# Engineering a nanobody against an ABM domain protein

The target is an ABM domain-containing protein from Pseudomonadota.

Target sequence: MPTVQLTGYIDVPENLLNEVLQALPDHVHNTRAEPGCLAFNVTQQTDRPTRFDVTEQFIDRQAFESHQQRVRLSDWGRLTVDVERYYEVTEHPSED

Starting nanobody, numbered sequentially along the chain: EVQLVESGGGLVQPGGSLRLSCAASGFFFEYSLMSWVRQAPGKGLEWVATINSGGSFKDYVDSVKGRFTISRDNAKKSLYLQMNSLRAEDTAVYYCAKINPFSKEIDSRGQGTLVTVSS

This is the structural model for those sequences.
């Protein structure tokens, strides 16, 4: 099954920045614990503190879509509803 | 494979309206940054409008602001451009484009749909 990779960034409104920073460790922990999550990283940019670089990798499309569904229904999803997301999502063949 | 198919172009009089559609497949449309670009006869590509994946951010070239509206329907994997108050200078082939969010360059575009604004 092809793995799914997401790379990109998010722009967090300044008025949400502190709440996002407080919620982020749990969001990362919960995502890394999901079945099929191979990598999940969210890194605040040094020179642009409202922008966070995002990289994600999942074992297949089902795992990626299950993650997206969980996030939409989560407290994180509600907190971040107005966050601008700029992503590139690709599938990569697994081995052959 | 990435496929983008534009439609809705045609001949219209100045002041008229057209709605362009773009059907997308072969990629994660609902997570992608999308644009409309156009090419007038004998000219290079001109950026027209951009919309982010969620539709919360839209931006337009100054010459079309207030006249054109970009929108998307992620469930239908479709991108739209509503064009009102059309002018002769809007005559062009219009392309739906998938945009790289880092470089802002076009990753893919369709074959285009011709819009002709003429008396």
């Amino acid at each position: 099954m092809p793995t799914v990779q997401l790379t990109g960034y998010i722009d967090v409104p300044e008025n949400l920045l502190n709440e996002v920073l407080q919620a982020l460790p749990d969001h990362v922990h919960n995502t890394r614990a999901e079945p099929g999550c191979l990598a999940f990283n969210v890194t605040q940019q040094t020179d642009r503190p409202t922008r966070f670089d995002v990289t994600e990798q999942f074992i297949d499309r089902q795992a990626f879509e299950s993650h997206q569904q969980r996030v939409r229904l989560s407290d994180w999803g509600r907190l971040t509803v107005d966050v601008e997301r700029y992503y590139e999502v690709t599938e990569h063949p697994s081995e052959d | 494979e990435v496929q983008l198919v534009e439609s809705g172009g045609g001949l219209v009089q100045p002041g008229g309206s057209l709605r362009l559609s773009c059907a997308a497949s072969g990629f994660f449309f609902e997570y992608s940054l999308m644009s409309w670009v156009r090419q007038a006869p004998g000219k290079g590509l001109e950026w027209v409008a951009t919309i982010n994946s969620g539709g919360s951010f839209k931006d337009y070239v100054d010459s079309v602001k207030g006249r054109f509206t970009i929108s998307r329907d992620n469930a239908k994997k479709s991108l739209y451009l509503q064009m009102n108050s059309l002018r002769a200078e809007d005559t062009a082939v219009y392309y739906c484009a998938k945009i790289n969010p880092f470089s802002k360059e076009i990753d893919s575009r369709g074959q285009g749909t011709l819009v002709t604004v003429s008396s």

All structures and binding changes described here are computational predictions rather than experimental observations.

## Round 1: Glycine in place of Pro101

The starting nanobody is the first template, the running best against which a swap is judged. Its Pro101, in CDR3, makes a backbone hydrogen bond to target Tyr9 and rests against target Tyr86, Tyr87 and Glu88.

Glycine here gives a large predicted loss, so the template is unchanged. The variant cannot be placed reliably on the target. Proline probably supplies both a packing surface and a stiff loop backbone, and glycine offers neither.

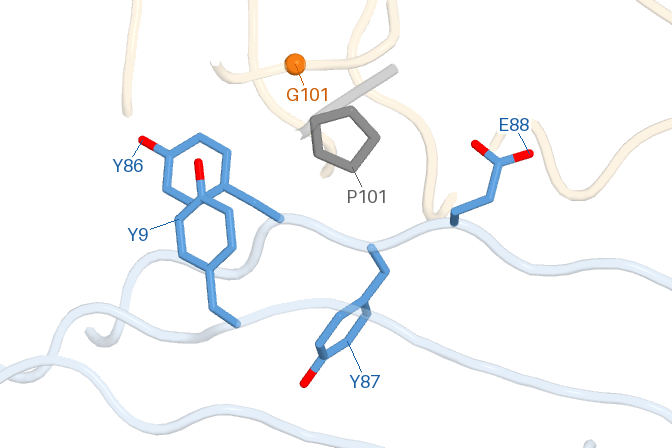
Glycine (orange) in place of Pro101 (gray), laid onto the template's pose, with target Tyr9, Tyr86, Tyr87 and Glu88 in blue. In every panel, a dashed line is a polar contact in that particular model; some don't hold up in repeat predictions, and the text doesn't count them.

## Round 2: Leucine in place of Phe28

Phe28 in CDR1 touches the target's helical residues Arg61 and Phe64 and its strand residues Val4, Val89, Thr90 and Glu91.

Predicted affinity decreases sharply with leucine, and Phe28 stays. No dependable binding geometry emerges. Leucine is also hydrophobic, but it may be too small to span helix and strands as the flat ring does.

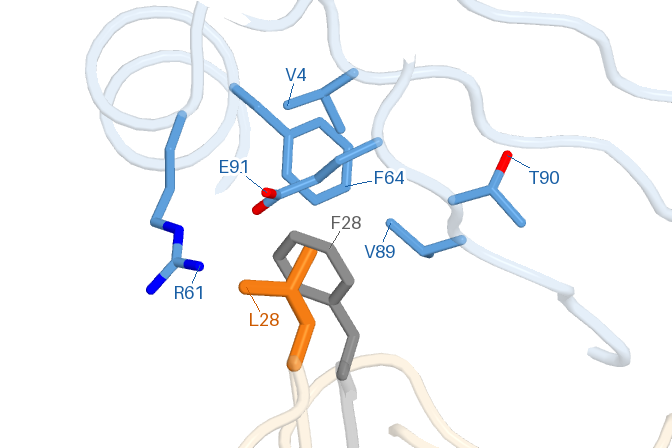
Leucine in place of Phe28, with target Val4, Arg61, Phe64 and Val89 to Glu91.

## Round 3: Methionine in place of Tyr31

Tyr31, also in CDR1, lies against target Phe64 and Gln68 on the helical side and Tyr87 and Val89 on the strand side.

The swap brings a predicted loss and is set aside. The variant's position on the target is uncertain. A flexible methionine plausibly fills this space less well than a rigid aromatic ring.

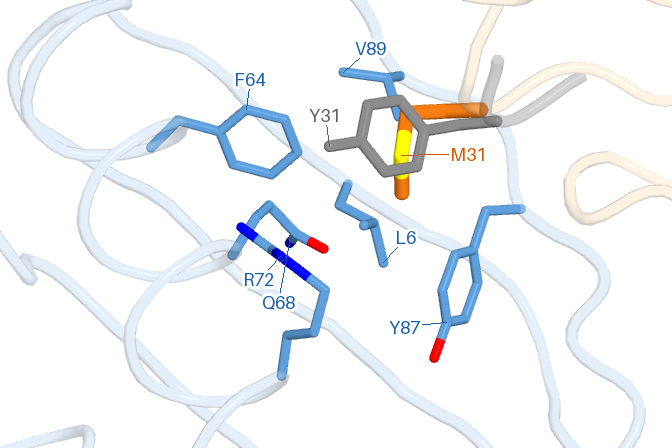
Methionine in place of Tyr31, with target residues including Phe64, Gln68, Tyr87 and Val89.

## Round 4: Tryptophan in place of Phe102

Phe102 in CDR3 covers Thr7, Gly8 and Tyr9 on a target strand.

With tryptophan, predicted affinity decreases, so the template keeps phenylalanine. The modelled complex is too uncertain to give new contacts. Target Gly8 has no side chain, which may leave a shallow spot that fits a single ring better than the larger indole.

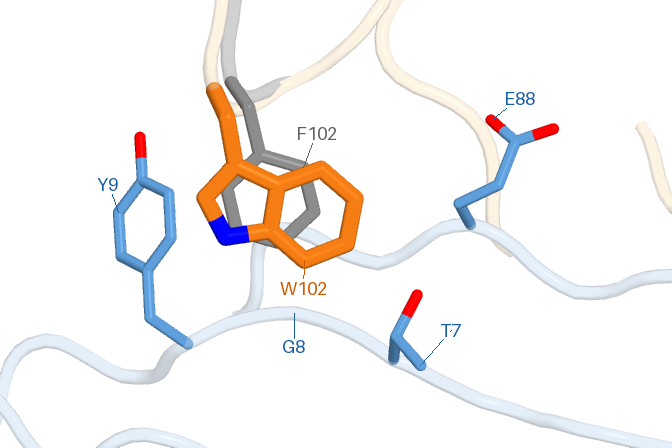
Tryptophan in place of Phe102, with target Thr7, Gly8, Tyr9 and Glu88.

## Round 5: Arginine in place of Lys104

Lys104 in CDR3 donates a hydrogen bond to target Tyr9.

The result is a predicted gain, and Arg104 enters the template. Arginine bonds to the same tyrosine, so the contacts alone do not explain the difference. Its longer reach and multiple donor groups may make that bond easier to form.

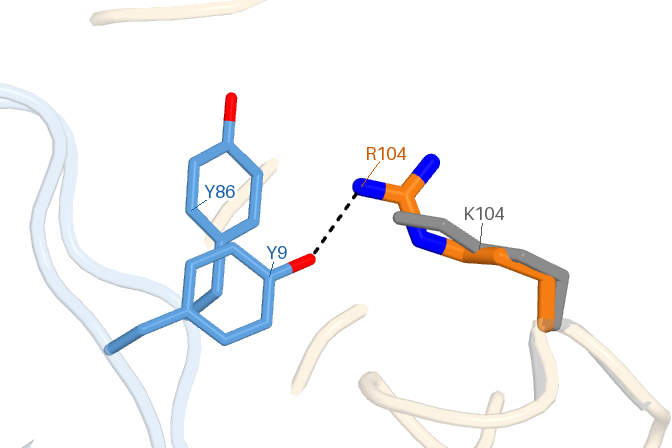
Arginine in place of Lys104, with target Tyr9 and Tyr86.

## Round 6: Tryptophan in place of Tyr31

The binder's Tyr31 sits among target Phe64, Gln68, Tyr87 and Val89. Tryptophan keeps an aromatic face but widens it and lacks the hydroxyl.

A large predicted loss follows, and tyrosine remains. The variant finds no convincing placement, which suggests that ring size and shape matter beyond aromatic character.

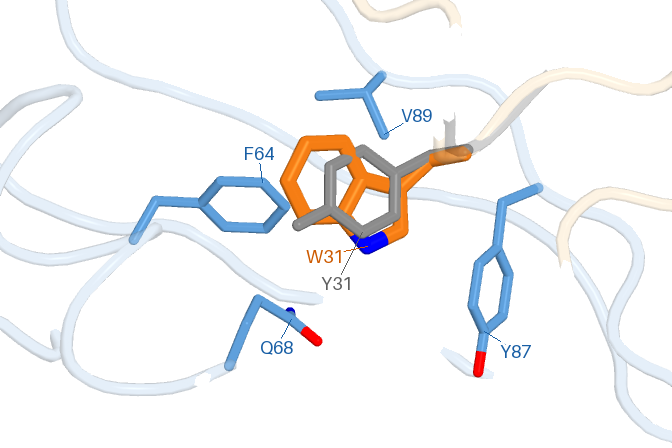
Tryptophan in place of Tyr31, with target Phe64, Gln68, Tyr87 and Val89.

## Round 7: Phenylalanine in place of Asn52

Asn52, a small polar residue in CDR2, leans on target Tyr86.

Predicted affinity decreases steeply, and the swap is dropped. There is no trustworthy structure to inspect. Although two aromatic rings can stack, phenylalanine may simply lack the room here, and it also gives up the hydrogen-bonding amide.

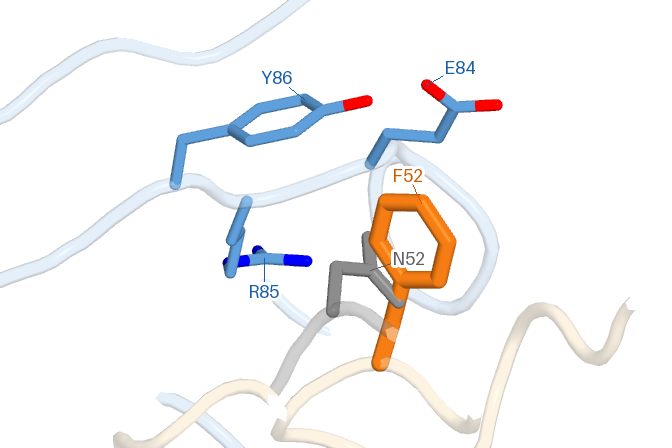
Phenylalanine in place of Asn52, with target Glu84, Arg85 and Tyr86.

## Round 8: Valine in place of Tyr31

The ring of binder Tyr31 reaches target Phe64, Gln68, Tyr87 and Val89.

Valine produces a large predicted loss, leaving the template as it is. How this variant would sit is unresolved. A short side chain that branches close to the backbone probably cannot reach across to both helix and strand.

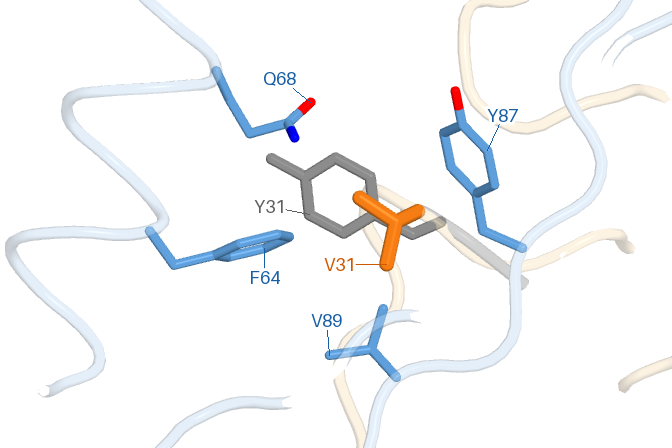
Valine in place of Tyr31, with target Phe64, Gln68, Tyr87 and Val89.

## Round 9: Alanine in place of Ser53

Ser53 in CDR2 forms a hydrogen bond to the backbone of target Arg85.

Predicted affinity is essentially unchanged, and the template retains serine. Alanine loses the bond and only grazes Arg85. The bond therefore seems to add little overall, perhaps because the hydroxyl must give up water to make it.

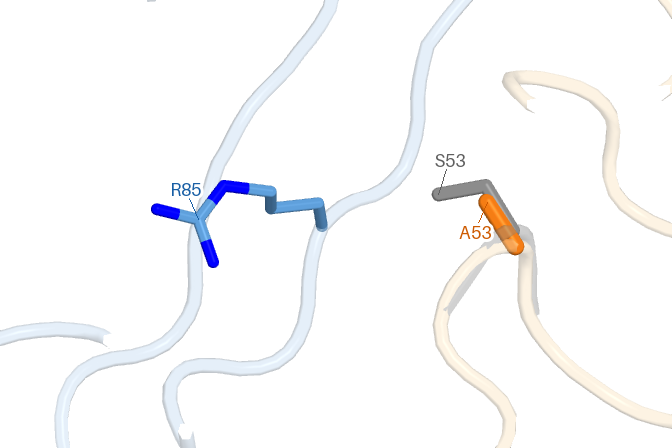
Alanine in place of Ser53, with target Arg85.

## Round 10: Arginine in place of Phe57

Phe57 in CDR2 sets its nonpolar ring against the target's acidic Glu84.

Predicted affinity increases, and Arg57 joins Arg104 in the template. Arginine preserves the packing and adds a salt bridge to Glu84. Two things change at once, however: a charge pair appears and a bulky hydrophobic ring leaves a charged neighbor. Removing the ring could be enough to account for the benefit.

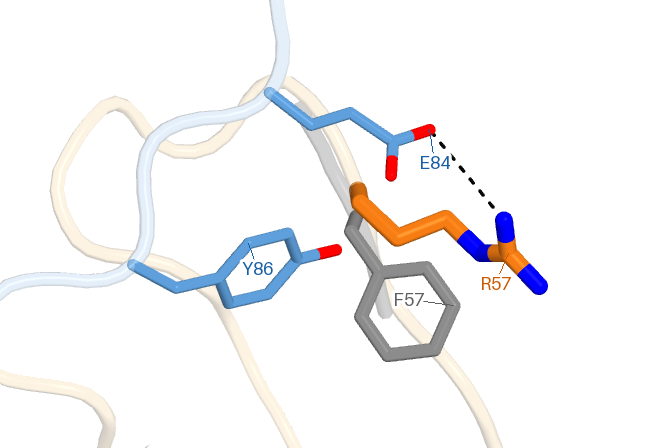
Arginine in place of Phe57, with target Glu84 and Tyr86.

## Round 11: Glycine in place of Pro101

In the template with both arginines, Pro101 still makes its backbone hydrogen bond to target Tyr9 and contacts target Tyr86, Tyr87 and Glu88.

The predicted loss is again large, and proline is kept. As in round 1, no reliable complex results. The changes elsewhere apparently cannot make up for a looser loop with less packing surface.

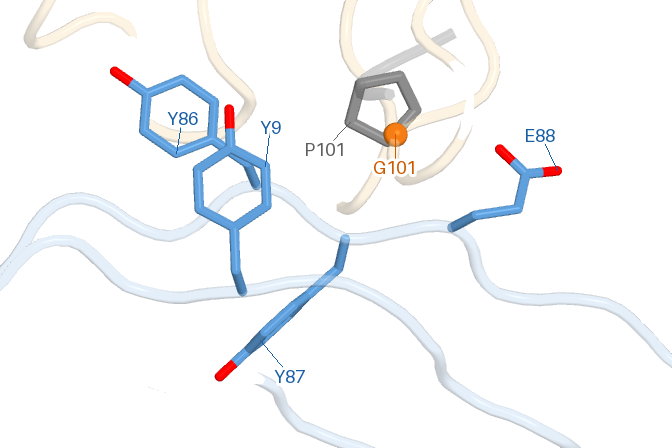
Glycine in place of Pro101, with target Tyr9, Tyr86, Tyr87 and Glu88.

## Round 12: Tryptophan in place of Tyr31

In the current template, Tyr31 contacts target Phe64, Gln68 and Val89.

This swap gives a predicted loss, milder than in round 6, and is not adopted. Tryptophan keeps those neighbors and adds target Tyr87, while binder Glu30 no longer lies near the like-charged target Glu65. Both changes look helpful, so the contacts do not explain the result. The larger ring may fit only with some strain.

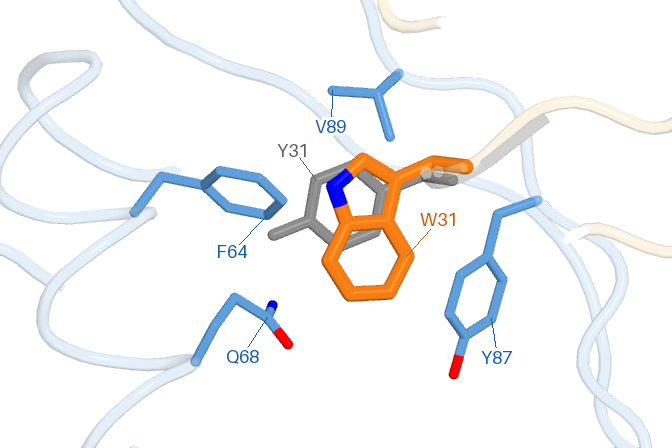
Tryptophan in place of Tyr31, with target Phe64, Gln68, Tyr87 and Val89.

## Round 13: Methionine in place of Arg104

The binder's Arg104 is hydrogen-bonded to target Tyr9. Methionine is also long, but has no charge or side-chain donor.

Predicted affinity decreases, and arginine stays. Met104 makes no lasting contact with the target. Nearby, target Glu88 gains a salt bridge with binder Lys98 and loses a hydrogen bond from binder Asn100. Together with round 5, this suggests that position 104 benefits from a donor able to reach Tyr9.

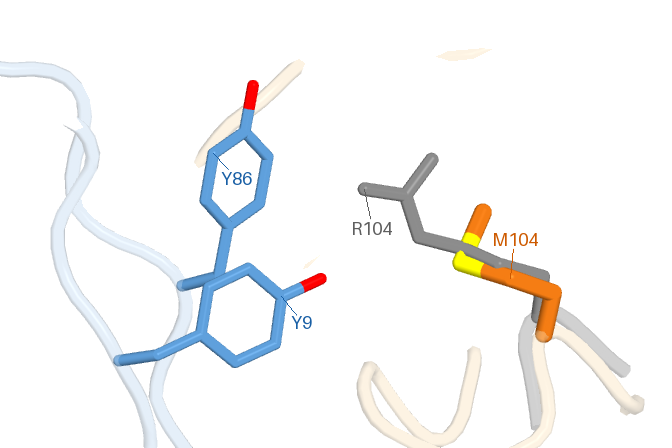
Methionine in place of Arg104, with target Tyr9 and Tyr86.

## Round 14: Glycine in place of Ser53

The binder's Ser53 bonds to the backbone of target Arg85, and glycine removes its side chain altogether.

The swap yields a predicted gain, so Gly53 is carried forward. Glycine only brushes Arg85, but binder Asn52 now hydrogen-bonds to that residue's backbone. Binder Glu30 is no longer close to target Glu65, and binder Asn100 loses its bond to target Glu88. Since alanine makes no difference, glycine's minimal size or backbone freedom may be what lets CDR2 settle into a better fit.

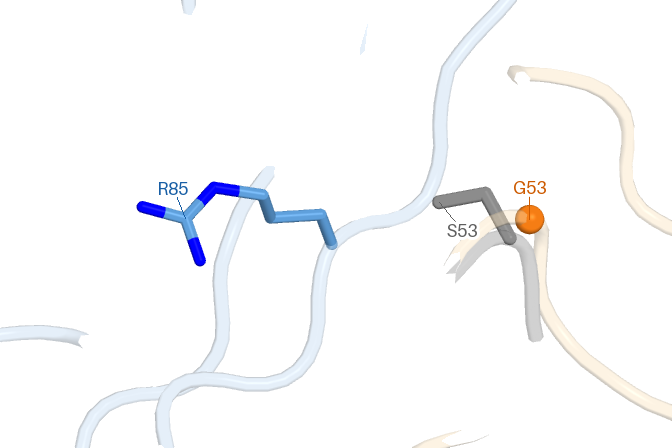
Glycine in place of Ser53, with target Arg85.

## Round 15: Methionine in place of Pro101

The template's Pro101 now lies against target Tyr86 and Glu88, with its backbone hydrogen bond to target Tyr9 intact.

Predicted affinity decreases greatly, and the template stands. Methionine touches target Gly8, Tyr9, Tyr86 and Glu88, but the backbone bond moves from Tyr9 to Glu88. Binder Phe102 likewise trades Tyr9 for Glu88. As with glycine, the likely cost is the loop shape that proline imposes.

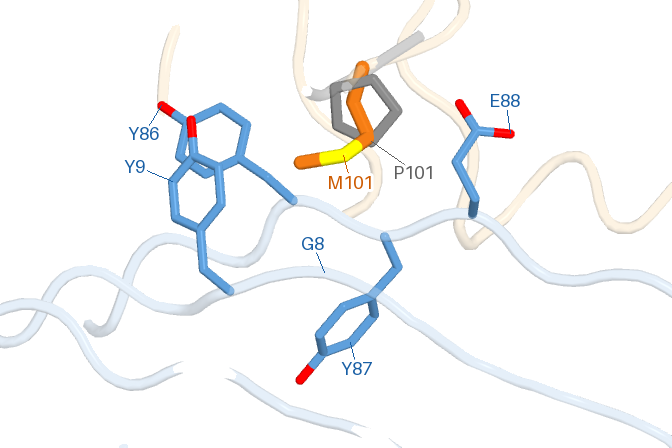
Methionine in place of Pro101, with target Gly8, Tyr9 and Tyr86 to Glu88.

## Round 16: Glutamate in place of Phe28

The binder's Phe28 nestles among target Val4, Arg61, Phe64, Val89, Thr90 and Glu91.

Glutamate causes a large predicted loss and is discarded. No well-defined binding mode remains. Pairing with Arg61 is conceivable, but placing a charge among nonpolar residues and near Glu91 probably costs much more, especially with the ring gone.

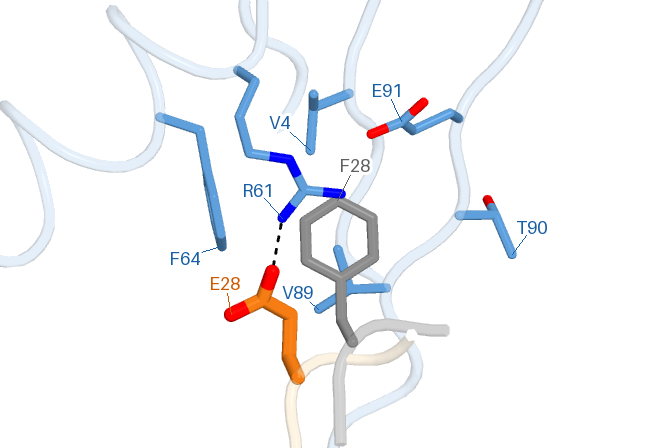
Glutamate in place of Phe28, with target Val4, Arg61, Phe64 and Val89 to Glu91.

## Round 17: Leucine in place of Tyr31

Tyr31 of this template meets target Phe64, Gln68, Tyr87 and Val89.

The outcome is a large predicted loss, so tyrosine is retained. Leucine touches the same residues, but binder Phe28 loses target Thr90 and binder Asn52 loses its bond to target Arg85. Binder Asn100 regains its bond to target Glu88. The shorter, branched side chain may keep its neighbors only by shifting the rest of the interface.

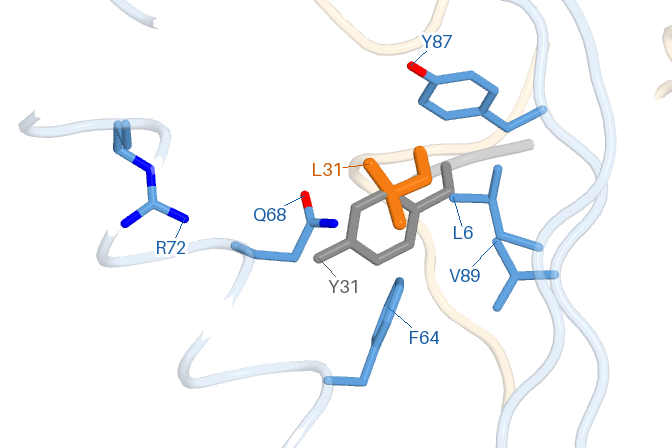
Leucine in place of Tyr31, with target residues including Phe64, Gln68, Tyr87 and Val89.

## Round 18: Tryptophan in place of Tyr31

This swap is now made on the template carrying Gly53, where Tyr31 contacts target Phe64, Gln68, Tyr87 and Val89.

Predicted affinity decreases, and Tyr31 stays. Tryptophan has the same partners, so the contacts offer no explanation. Its predicted losses on different templates point to a preference for tyrosine's shape or hydroxyl.

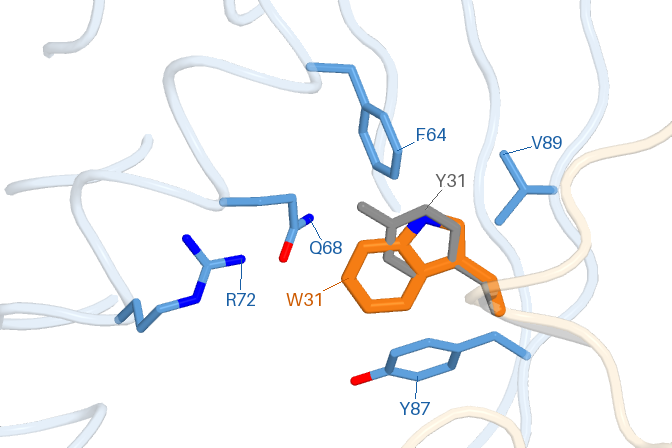
Tryptophan in place of Tyr31, with target Phe64, Gln68, Arg72, Tyr87 and Val89.

## Round 19: Alanine in place of Arg57

The binder's Arg57 lies along target Glu84 and forms a salt bridge with it.

Predicted affinity holds about level, and the template keeps arginine. Alanine still touches Glu84 but cannot pair with its charge. The salt bridge thus appears dispensable, and the predicted gain in round 10 may owe more to removing phenylalanine.

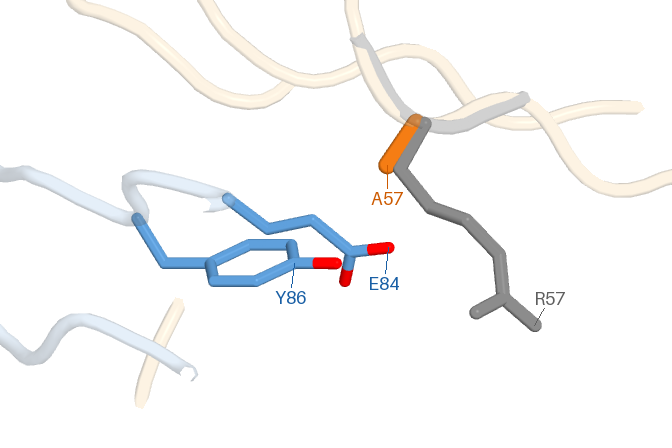
Alanine in place of Arg57, with target Glu84 and Tyr86.

## The resulting design

The best design overall has glycine in place of Ser53, arginine in place of Phe57 and arginine in place of Lys104. Together they give a large predicted gain over the start, with a confidently modelled interface.

Final sequence: EVQLVESGGGLVQPGGSLRLSCAASGFFFEYSLMSWVRQAPGKGLEWVATINGGGSRKDYVDSVKGRFTISRDNAKKSLYLQMNSLRAEDTAVYYCAKINPFSREIDSRGQGTLVTVSS

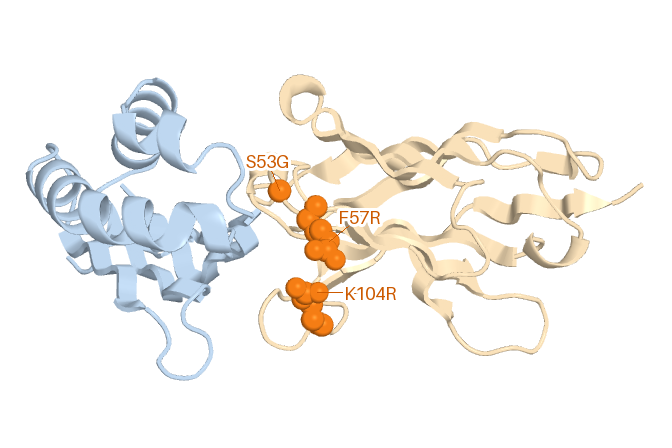
The final complex, with the target pale blue, the binder pale orange and the side chains that differ from the start as orange spheres.

## What this target wants from a binder

The predictions favor CDR1 aromatics that bridge the target's helix and strands around Phe64 and Val89. Binder Phe28 is preferred to leucine or glutamate, and Tyr31 to methionine, valine, leucine or the larger tryptophan.

In CDR3, they favor a rigid Pro101 beside target Tyr86 and Glu88, the single ring of Phe102 over target Thr7 to Tyr9, and a long hydrogen-bond donor at position 104, with arginine ahead of lysine.

In CDR2, they favor a compact, polar Asn52 and a glycine at position 53 near the backbone of target Arg85. Position 57, facing target Glu84, accepts arginine or alanine about equally. Phenylalanine is disfavored at both 52 and 57.

The final model also places binder Leu33 against target Tyr86, binder Lys98 in a salt bridge with target Glu88, and binder Asp107 near that same negative charge, but no swap tests their importance.

Above all, the predictions argue against shrinking or enlarging the fitted rings and against replacing the proline, even when the substitute touches just as many target residues.